Tuning an antibody against a bacterial DUF1824 protein

The target is a bacterial DUF1824 family protein: MTETIATRPLSEAERRLAQWMLEQGGPAASSFLEQLACAEATMWRCACGCASFDFKVTGQPVAPPGVGLLGDFMVDEGADSYGVFIYQSDGILSGVEVYGLGGDAPKTLPEPQQLRPLPLGVLG

The starting binder is an antibody Fv: VH: EVQLVESGAEVKKPGSSVKVSCKASGGSFRNYTDSWVRQAPGQGLEWMGGIAPYDGKTNYAQKFQGRVTITADRSTSTVYMELSGLRSEDTAVYYCARAPVADWFAANHLWGRGTLVTVSS VL: QSVLTQPPSASGTPGQRVTISCSGSSSNIGENYVYWYQQLPGTAPKLLIYRDNIRASGVPDRFSGSKSGTSASLAISGLRSEDEADYYCATADSDSDTAVFGGGTKLTVL

This is the structural model for those sequences.
């Protein structure tokens, strides 16, 4: 069953980053590459204007609430550290979240080469 | 810029309850946890409990189990902490704090200014 | 009683290097990242060090964190009078799914 919601194509930056993050996360994360190939973004936008986005996977329902981490990363460029993670819920690719560490969340996505992977914590 | 805005200071009698609110103003990352952390005068920080608003699950420090209730209203971006059976040793500043969900309750990058609760007869 | 043990005080003179220790157990520091907070008098705590050794935004590079086994350390080099504050370590506890703080260290700059 699929739910009809408004979507947009992933931008080149969004697709490139998501693919790289899933490739870094080992077999469990890599298994979601099939879903990424069929994914668009929802129309959701963070009110803060940050670069976080949601997936809608063709042929799957909208992912339910919840955060099953697939990959967890940092960008540490001098004074502008921030975090990025990619996640699923109930086996459905759900989104990419960016967040600031004491500052605002970034308004543009990092390039993959800026990311440093982190081991998953309590939720991983 | 996101700020956590707490409700105002309160003076309470022993045996009563207090409910402190914490509202996120502005936009925010949506996959977060909220915690309540208190600090008695001259003392250290003490984590009381937290909530994951996306599923409503709560975790409480053992010390407060049975006296503290944390709730969230996602529609208003507000989290609440209610502490019952107040005693003089509950006099403290009560902070709300917000962490990315990936770090559970431990990486609080956003903090309220704190709410002083005074328990006095 | 605090699950994470910190010295209650530390001191140094301007320009010196000071370290603050944080001792825990396998279920907390041993399995989870450590975070450090600075609390200036009369203010809310501020995140200083993220995930063992990453400085939060705006934190000078003279602050650094490290972790080994079940212990963590915050180092402040080039000590300045504005560094006088309380410092707390924190982490998750995998056994209870909670957060825990250290007892805090009052840093005095002489």
């Amino acid at each position: 069953m699929t739910e009809t919601i408004a979507t947009r194509p992933l931008s080149e930056a969004e697709r490139r980053l998501a693919q790289w993050m899933l490739e870094q996360g080992g077999p469990a994360a890599s298994s979601f590459l099939e879903q990424l190939a069929c994914a668009e973004a929802t129309m959701w936008r963070c009110a803060c204007g940050c670069a976080s986005f949601d997936f809608k996977v063709t042929g799957q329902p909208v992912a339910p609430p919840g955060v099953g981490l697939l990959g967890d990363f940092m960008v540490d460029e001098g004074a502008d550290s921030y975090g990025v993670f990619i996640y699923q819920s109930d086996g459905i690719l759900s989104g990419v979240e960016v967040y600031g560490l004491g500052g605002d969340a970034p308004k543009t996505l990092p390039e993959p080469q800026q990311l440093r992977p982190l081991p998953l914590g309590v939720l991983g | 810029e996101v700020q956590l805005v707490e409700s105002g200071a309160e003076v309470k009698k022993p045996g009563s309850s207090v409910k402190v609110s914490c509202k996120a103003s502005g936009g925010s990352f949506r996959n977060y946890t909220d915690s309540w952390v208190r600090q008695a005068p001259g003392q250290g920080l003490e984590w009381m409990g937290g909530i994951a608003p996306y599923d409503g699950k709560t975790n409480y420090a053992q010390k407060f189990q049975g006296r503290v209730t944390i709730t969230a209203d996602r529609s208003t971006s507000t989290v609440y902490m209610e502490l019952s059976g107040l005693r003089s040793e509950d006099t403290a500043v009560y902070y709300c704090a917000r962490a990315p969900v990936a770090d559970w309750f431990a990486a609080n990058h956003l903090w309220g200014r704190g709410t002083l609760v005074t328990v006095s007869s | 009683q605090s699950v994470l043990t910190q010295p209650p005080s530390a001191s140094g003179t301007p320009g010196q290097r000071v370290t603050i220790s944080c001792s825990g157990s396998s279920s907390n520091i041993g399995e989870n990242y450590v975070y450090w907070y600075q609390q200036l008098p009369g203010t809310a705590p501020k995140l200083l060090i993220y995930r063992d050794n990453i400085r939060a935004s705006g934190v000078p590079d003279r602050f650094s964190g490290s972790k080994s086994g079940t212990s963590a350390s915050l180092a402040i080099s080039g000590l300045r009078s504005e560094d006088e504050a309380d410092y707390y370590c924190a982490t998750a506890d995998s056994d209870s799914d909670t957060a825990v703080f250290g007892g805090g260290t009052k840093l005095t700059v002489l």

Residues are numbered sequentially along each chain. H: and L: mark the heavy and light chains, and target residues have no prefix. Every structure and outcome here is a prediction, with no affinity measurement behind it.

The Fv sits across the target's strands and neighbouring loops. In CDR-H1, H:R30 forms a salt bridge with D54, and H:N31 hydrogen-bonds to Y87 and E97. CDR-H3 covers L69, F85, Y99 and the tail around L123, while the light chain meets D72, M74 and L101. Each mutant is built on and compared with the best design so far, called the reference.

L:I54T is predicted to leave binding about unchanged. In CDR-L2, threonine keeps isoleucine's contact with M74, reaches D76 and hydrogen-bonds to R116. The new bond may merely repay the cost of taking a hydroxyl out of water. Isoleucine stays.

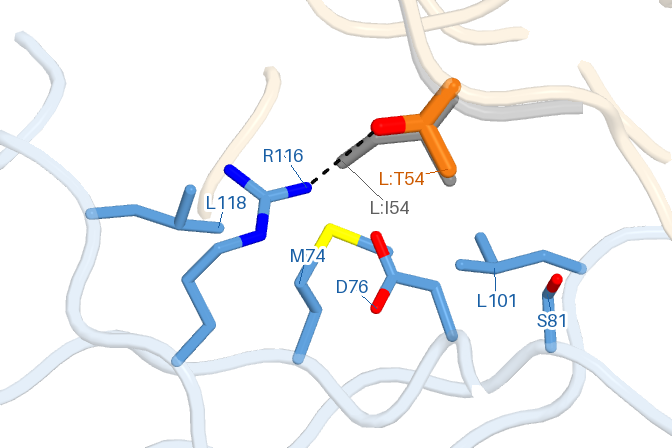
L:I54T near M74, D76 and R116, with the old side chain gray, the new one orange and target residues blue. These views use one predicted model apiece and draw its polar contacts as dashes; the description keeps to bonds found in a majority of the models.

Put simply, L:R51Q/L:I54T makes the modelled binder stick less tightly. The CDR-L2 arginine forms a salt bridge with D72 and lies against L118, whereas neutral glutamine only grazes them. Since L:I54T alone changes little, the lost arginine is the likely cause.

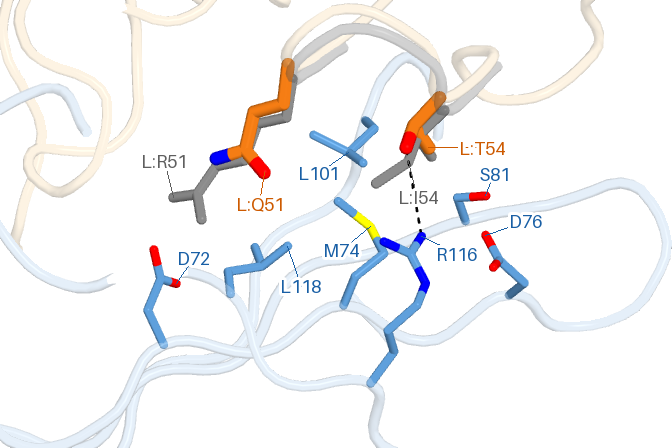
L:R51Q/L:I54T with D72, M74, R116 and L118.

I'd call L:Y50S neutral for predicted binding. This framework tyrosine rests against M74, Y99 and L101 and hydrogen-bonds to Y99. Serine keeps only L101, but H:D103 now bonds to Y99 and L:R51 reaches M74, which may compensate.

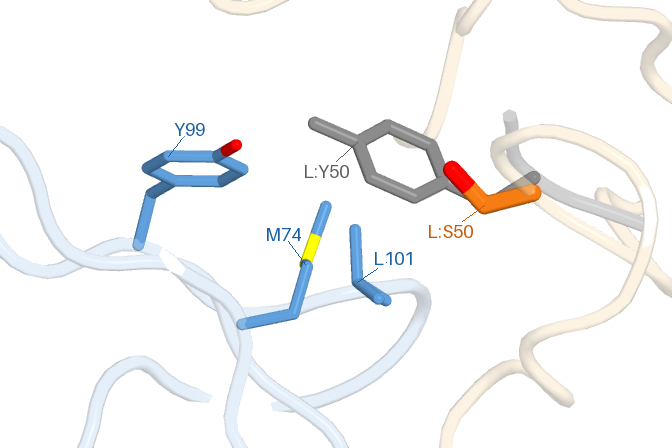
L:Y50S beside M74, Y99 and L101.

H:F29E leaves computed binding much as it is. The CDR-H1 phenylalanine lies over E97 and Y99, while glutamate finds no lasting partner. The ring's contacts look dispensable.

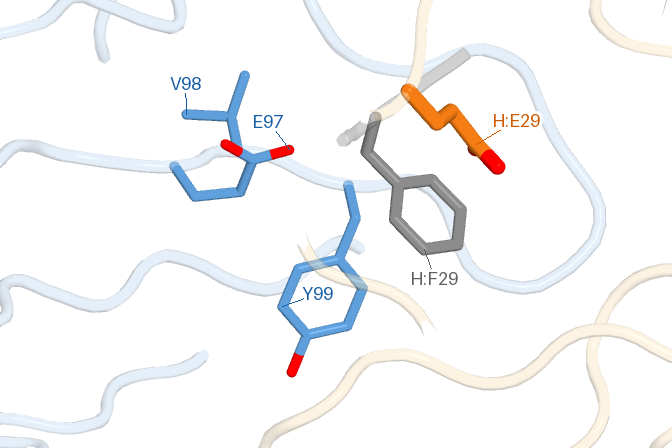
H:F29E near E97, V98 and Y99.

With H:P100A, the binder is expected to stick about as before. Alanine touches Y99 just as the CDR-H3 proline does, so a small nonpolar side chain seems sufficient.

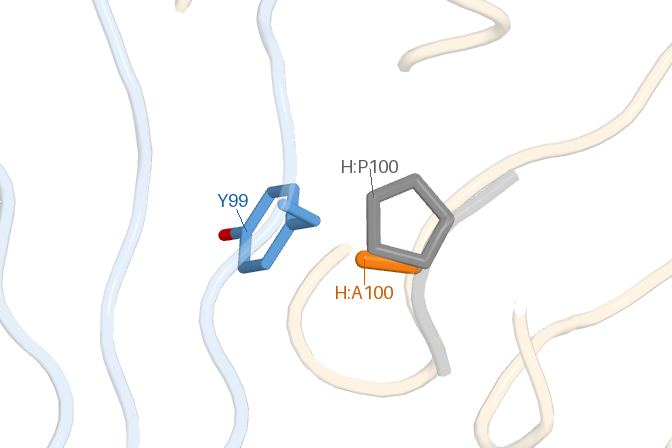
H:P100A next to Y99.

I'd call H:R30V/L:R51Y a heavy loser for predicted binding. It removes both H:R30's salt bridge to D54 and L:R51's to D72, and neither valine nor tyrosine can supply the charge. The mutant has no reliable modelled placement, so its contacts are unknown and the blame can't be divided.

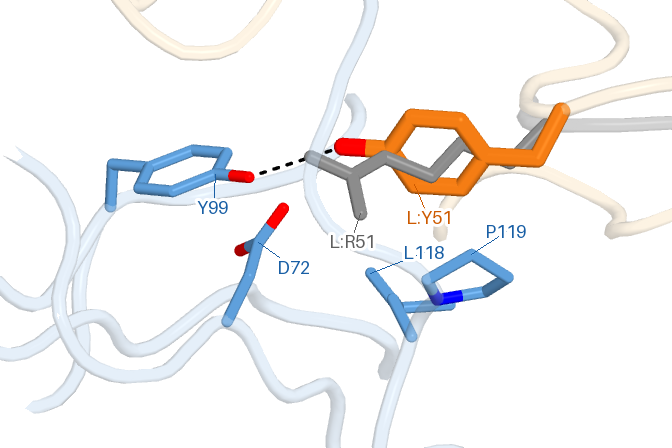
L:R51Y with D72, Y99, L118 and P119.

L:Y50R weakens predicted binding. Arginine keeps a hydrogen bond to Y99 and contact with L101, but loses M74. Serine gives up more without penalty, so the likelier problem is a positive charge on a greasy patch, right beside L:R51.

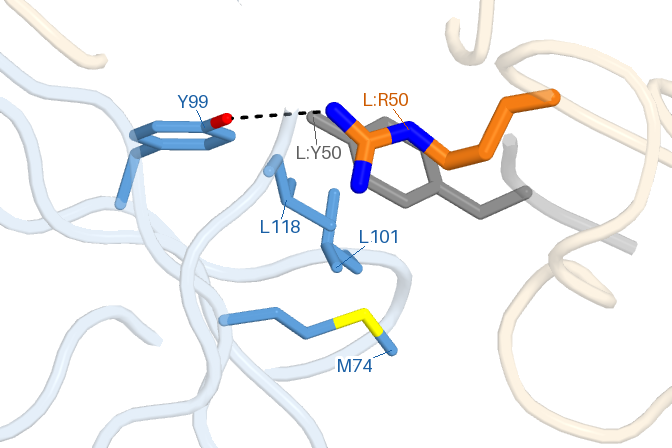
L:Y50R among M74, Y99, L101 and L118.

H:Y54S/L:Y50F should, by prediction, stick about as tightly as the reference. In CDR-H2, serine only brushes P65 and G66, where tyrosine leans on G66. Phenylalanine still covers Y99 and L101, but loses M74 and has no hydroxyl to bond with Y99. Neither tyrosine appears essential.

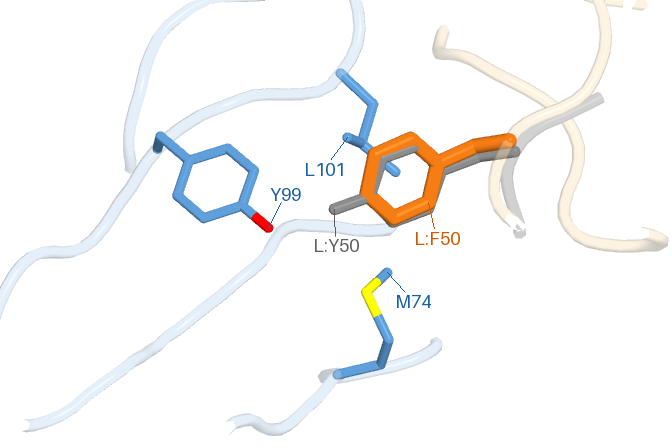
L:Y50F beside M74, Y99 and L101.

I'd call L:Y50L a draw in computed binding. Like serine, leucine retains only the L101 contact, a natural pairing of hydrophobic side chains. The reference is still the starting design.

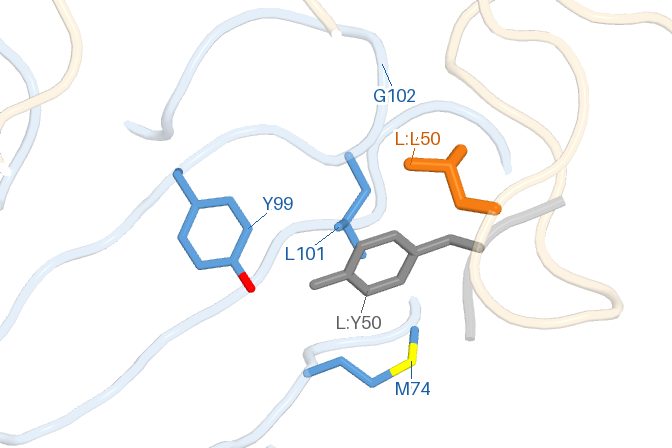
L:Y50L with M74, Y99, L101 and G102.

H:D103N strengthens predicted binding. The CDR-H3 aspartate scarcely meets Y99, and asparagine only skims Y99 and L123, so contacts don't explain the gain. Shedding a negative charge near an acidic target may help. This mutant becomes the reference.

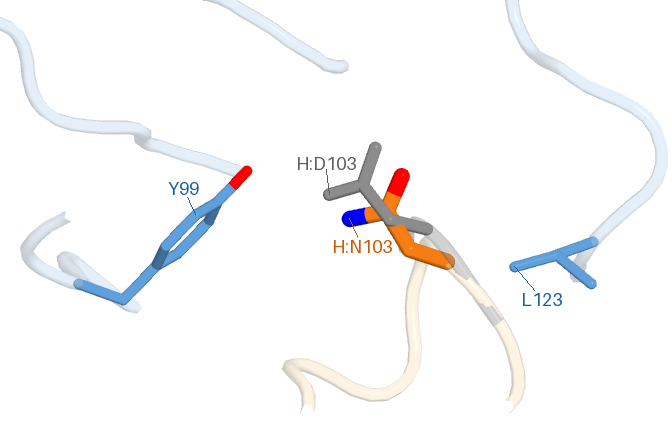
H:D103N near Y99 and L123.

Put simply, L:Y50Q/L:R55S loosens the modelled grip. Glutamine gives up tyrosine's hold on M74, Y99 and L101, and serine loses the CDR-L2 arginine's faint touch on S81 and L101. Nearby, L:A56 loses contact with L101, and L:S57 loses its backbone hydrogen bond to it. That disturbance may be the cost, though neither replacement is tested alone.

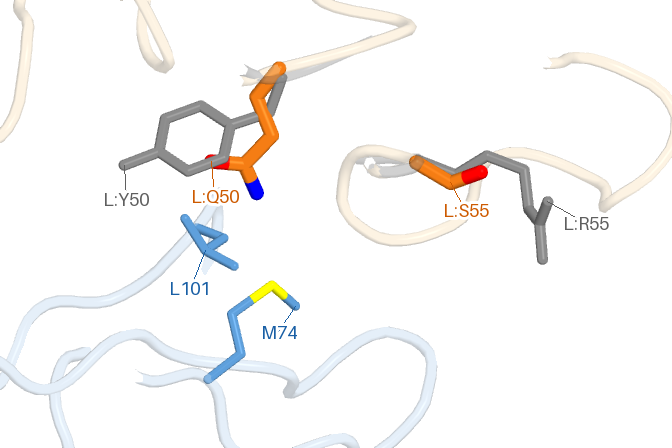
L:Y50Q/L:R55S near M74 and L101, with the old binder laid onto the new pose.

I'd rate H:F29Y neutral for predicted binding. In the current reference the phenylalanine has no stable target contact. Tyrosine reaches Y99, while H:H109 loses L101. As with glutamate, the position seems to matter little.

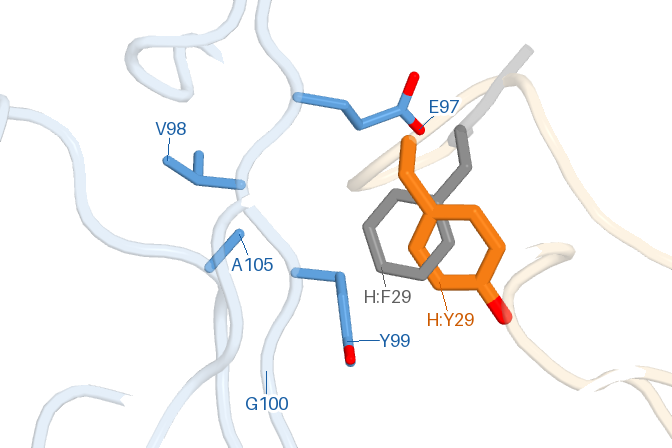
H:F29Y near E97, Y99 and G100.

L:E31D makes little difference to computed binding. The CDR-L1 glutamate hardly reaches V122, and the shorter aspartate falls away from it. The charge is the same and there is little contact to lose.

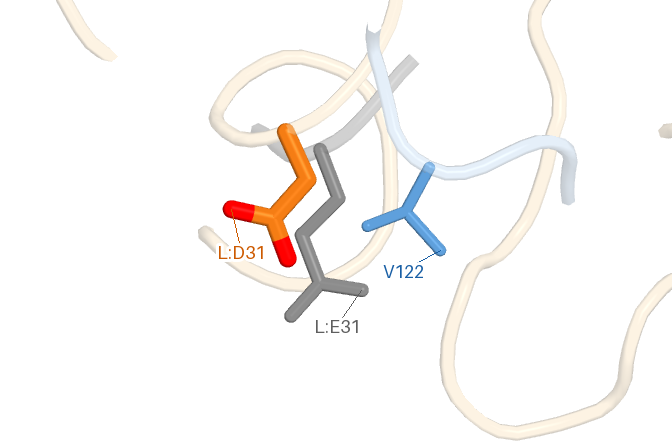
L:E31D near V122.

H:Y32R/H:Y54S makes the modelled binder stick more tightly. In CDR-H1, a tyrosine with no regular partner becomes an arginine that forms a salt bridge with E97. Serine at H:54 loosens the contact with P65 and G66. The bridge is the appealing explanation, since H:Y54S earlier appeared in a neutral pair, but no mutant isolates it. Both replacements join the reference.

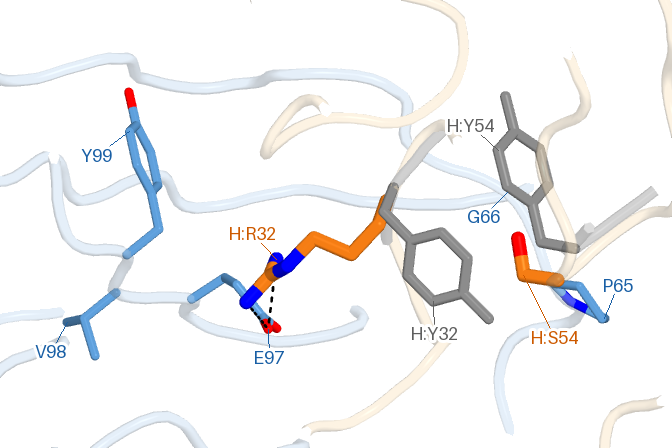
H:Y32R/H:Y54S with P65, G66, E97 and Y99.

I'd call L:D97N a winner for predicted binding. In CDR-L3, aspartate and asparagine alike only graze L123. The differences lie elsewhere: H:F105 and H:A106 gain backbone hydrogen bonds to the terminal G124, while H:W104 lets go of L69 and L123. Removing a negative charge may let the target's tail settle against CDR-H3. This replacement is carried forward.

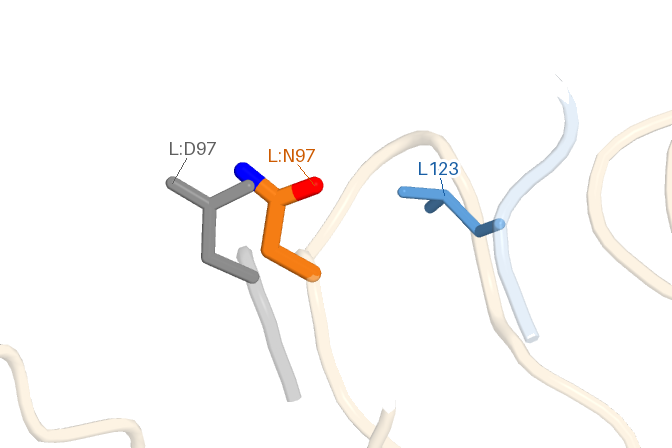
L:D97N next to L123.

H:P100V sharply weakens predicted binding. Valine still touches Y99, but H:V101 loses L69, H:A102 loses V67, and H:F105 loses its bond to G124. Alanine was tolerated in the starting design, so valine's branched bulk, more than the absence of proline, probably distorts the loop.

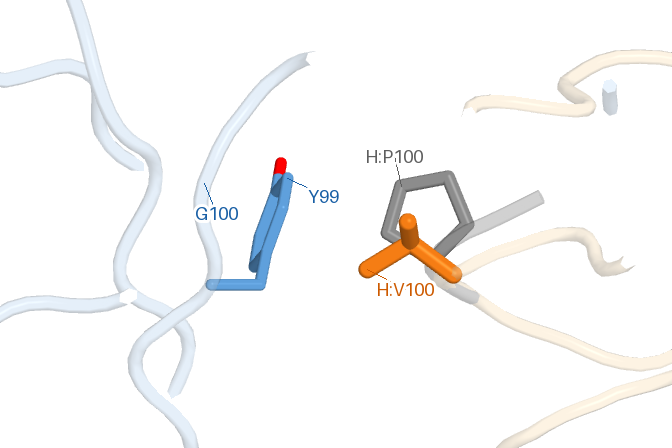
H:P100V beside Y99 and G100.

With L:Y33L, the binder is expected to stick less tightly. Both the CDR-L1 tyrosine and leucine contact V122, so the contacts offer no clear reason. A broad ring may simply support the tail better. Tyrosine stays.

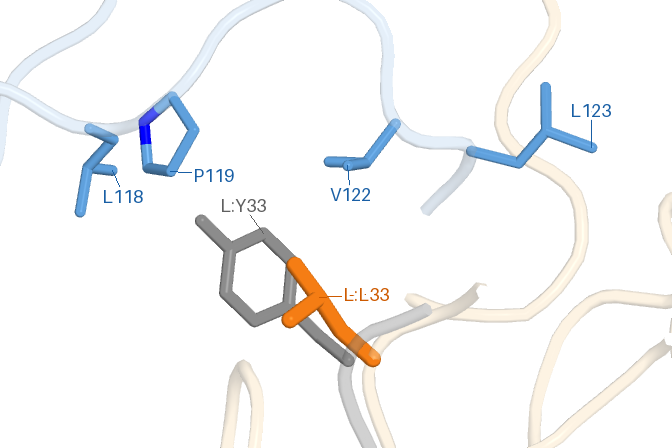
L:Y33L with L118, P119, V122 and L123.

The best design overall carries H:Y32R/H:Y54S/H:D103N/L:D97N. It is predicted to bind far better than the start, with a confidently modelled interface: VH: EVQLVESGAEVKKPGSSVKVSCKASGGSFRNRTDSWVRQAPGQGLEWMGGIAPSDGKTNYAQKFQGRVTITADRSTSTVYMELSGLRSEDTAVYYCARAPVANWFAANHLWGRGTLVTVSS VL: QSVLTQPPSASGTPGQRVTISCSGSSSNIGENYVYWYQQLPGTAPKLLIYRDNIRASGVPDRFSGSKSGTSASLAISGLRSEDEADYYCATADSDSNTAVFGGGTKLTVL

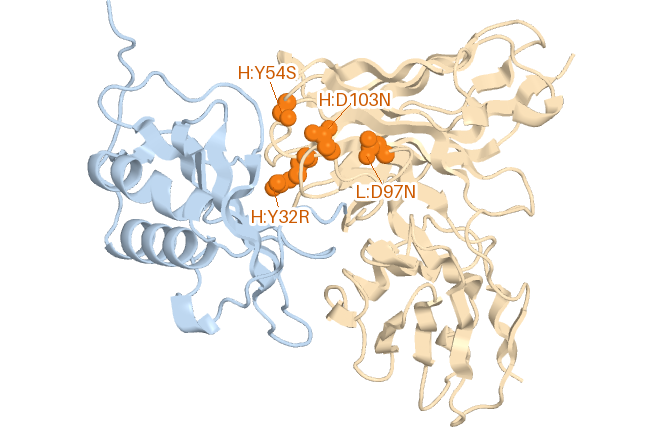
The final complex, with the target pale blue, the binder pale orange and the changed side chains as orange spheres.

For this target, the predictions favor arginines facing its acidic residues: H:R30 at D54, H:R32 at E97 and L:R51 at D72. The evidence is clearest for L:R51, though all come from paired replacements. H:N31 adds hydrogen bonds to Y87 and E97. At H:103 and L:97, neutral asparagine is preferred to aspartate.

Elsewhere they favor a compact residue at H:100 against Y99, with H:V101 and H:A102 offering small nonpolar side chains to V67, L69 and F85. The target's tail lies against the CDR-H3 backbone and L:Y33, where tyrosine does better than leucine. L:50 accepts several uncharged side chains beside L101, and H:29, L:31 and L:54 tolerate the changes tried. The things to avoid are removing the salt-bridging arginines, putting valine at H:100 or arginine at L:50, and disturbing the light chain's hold on L101.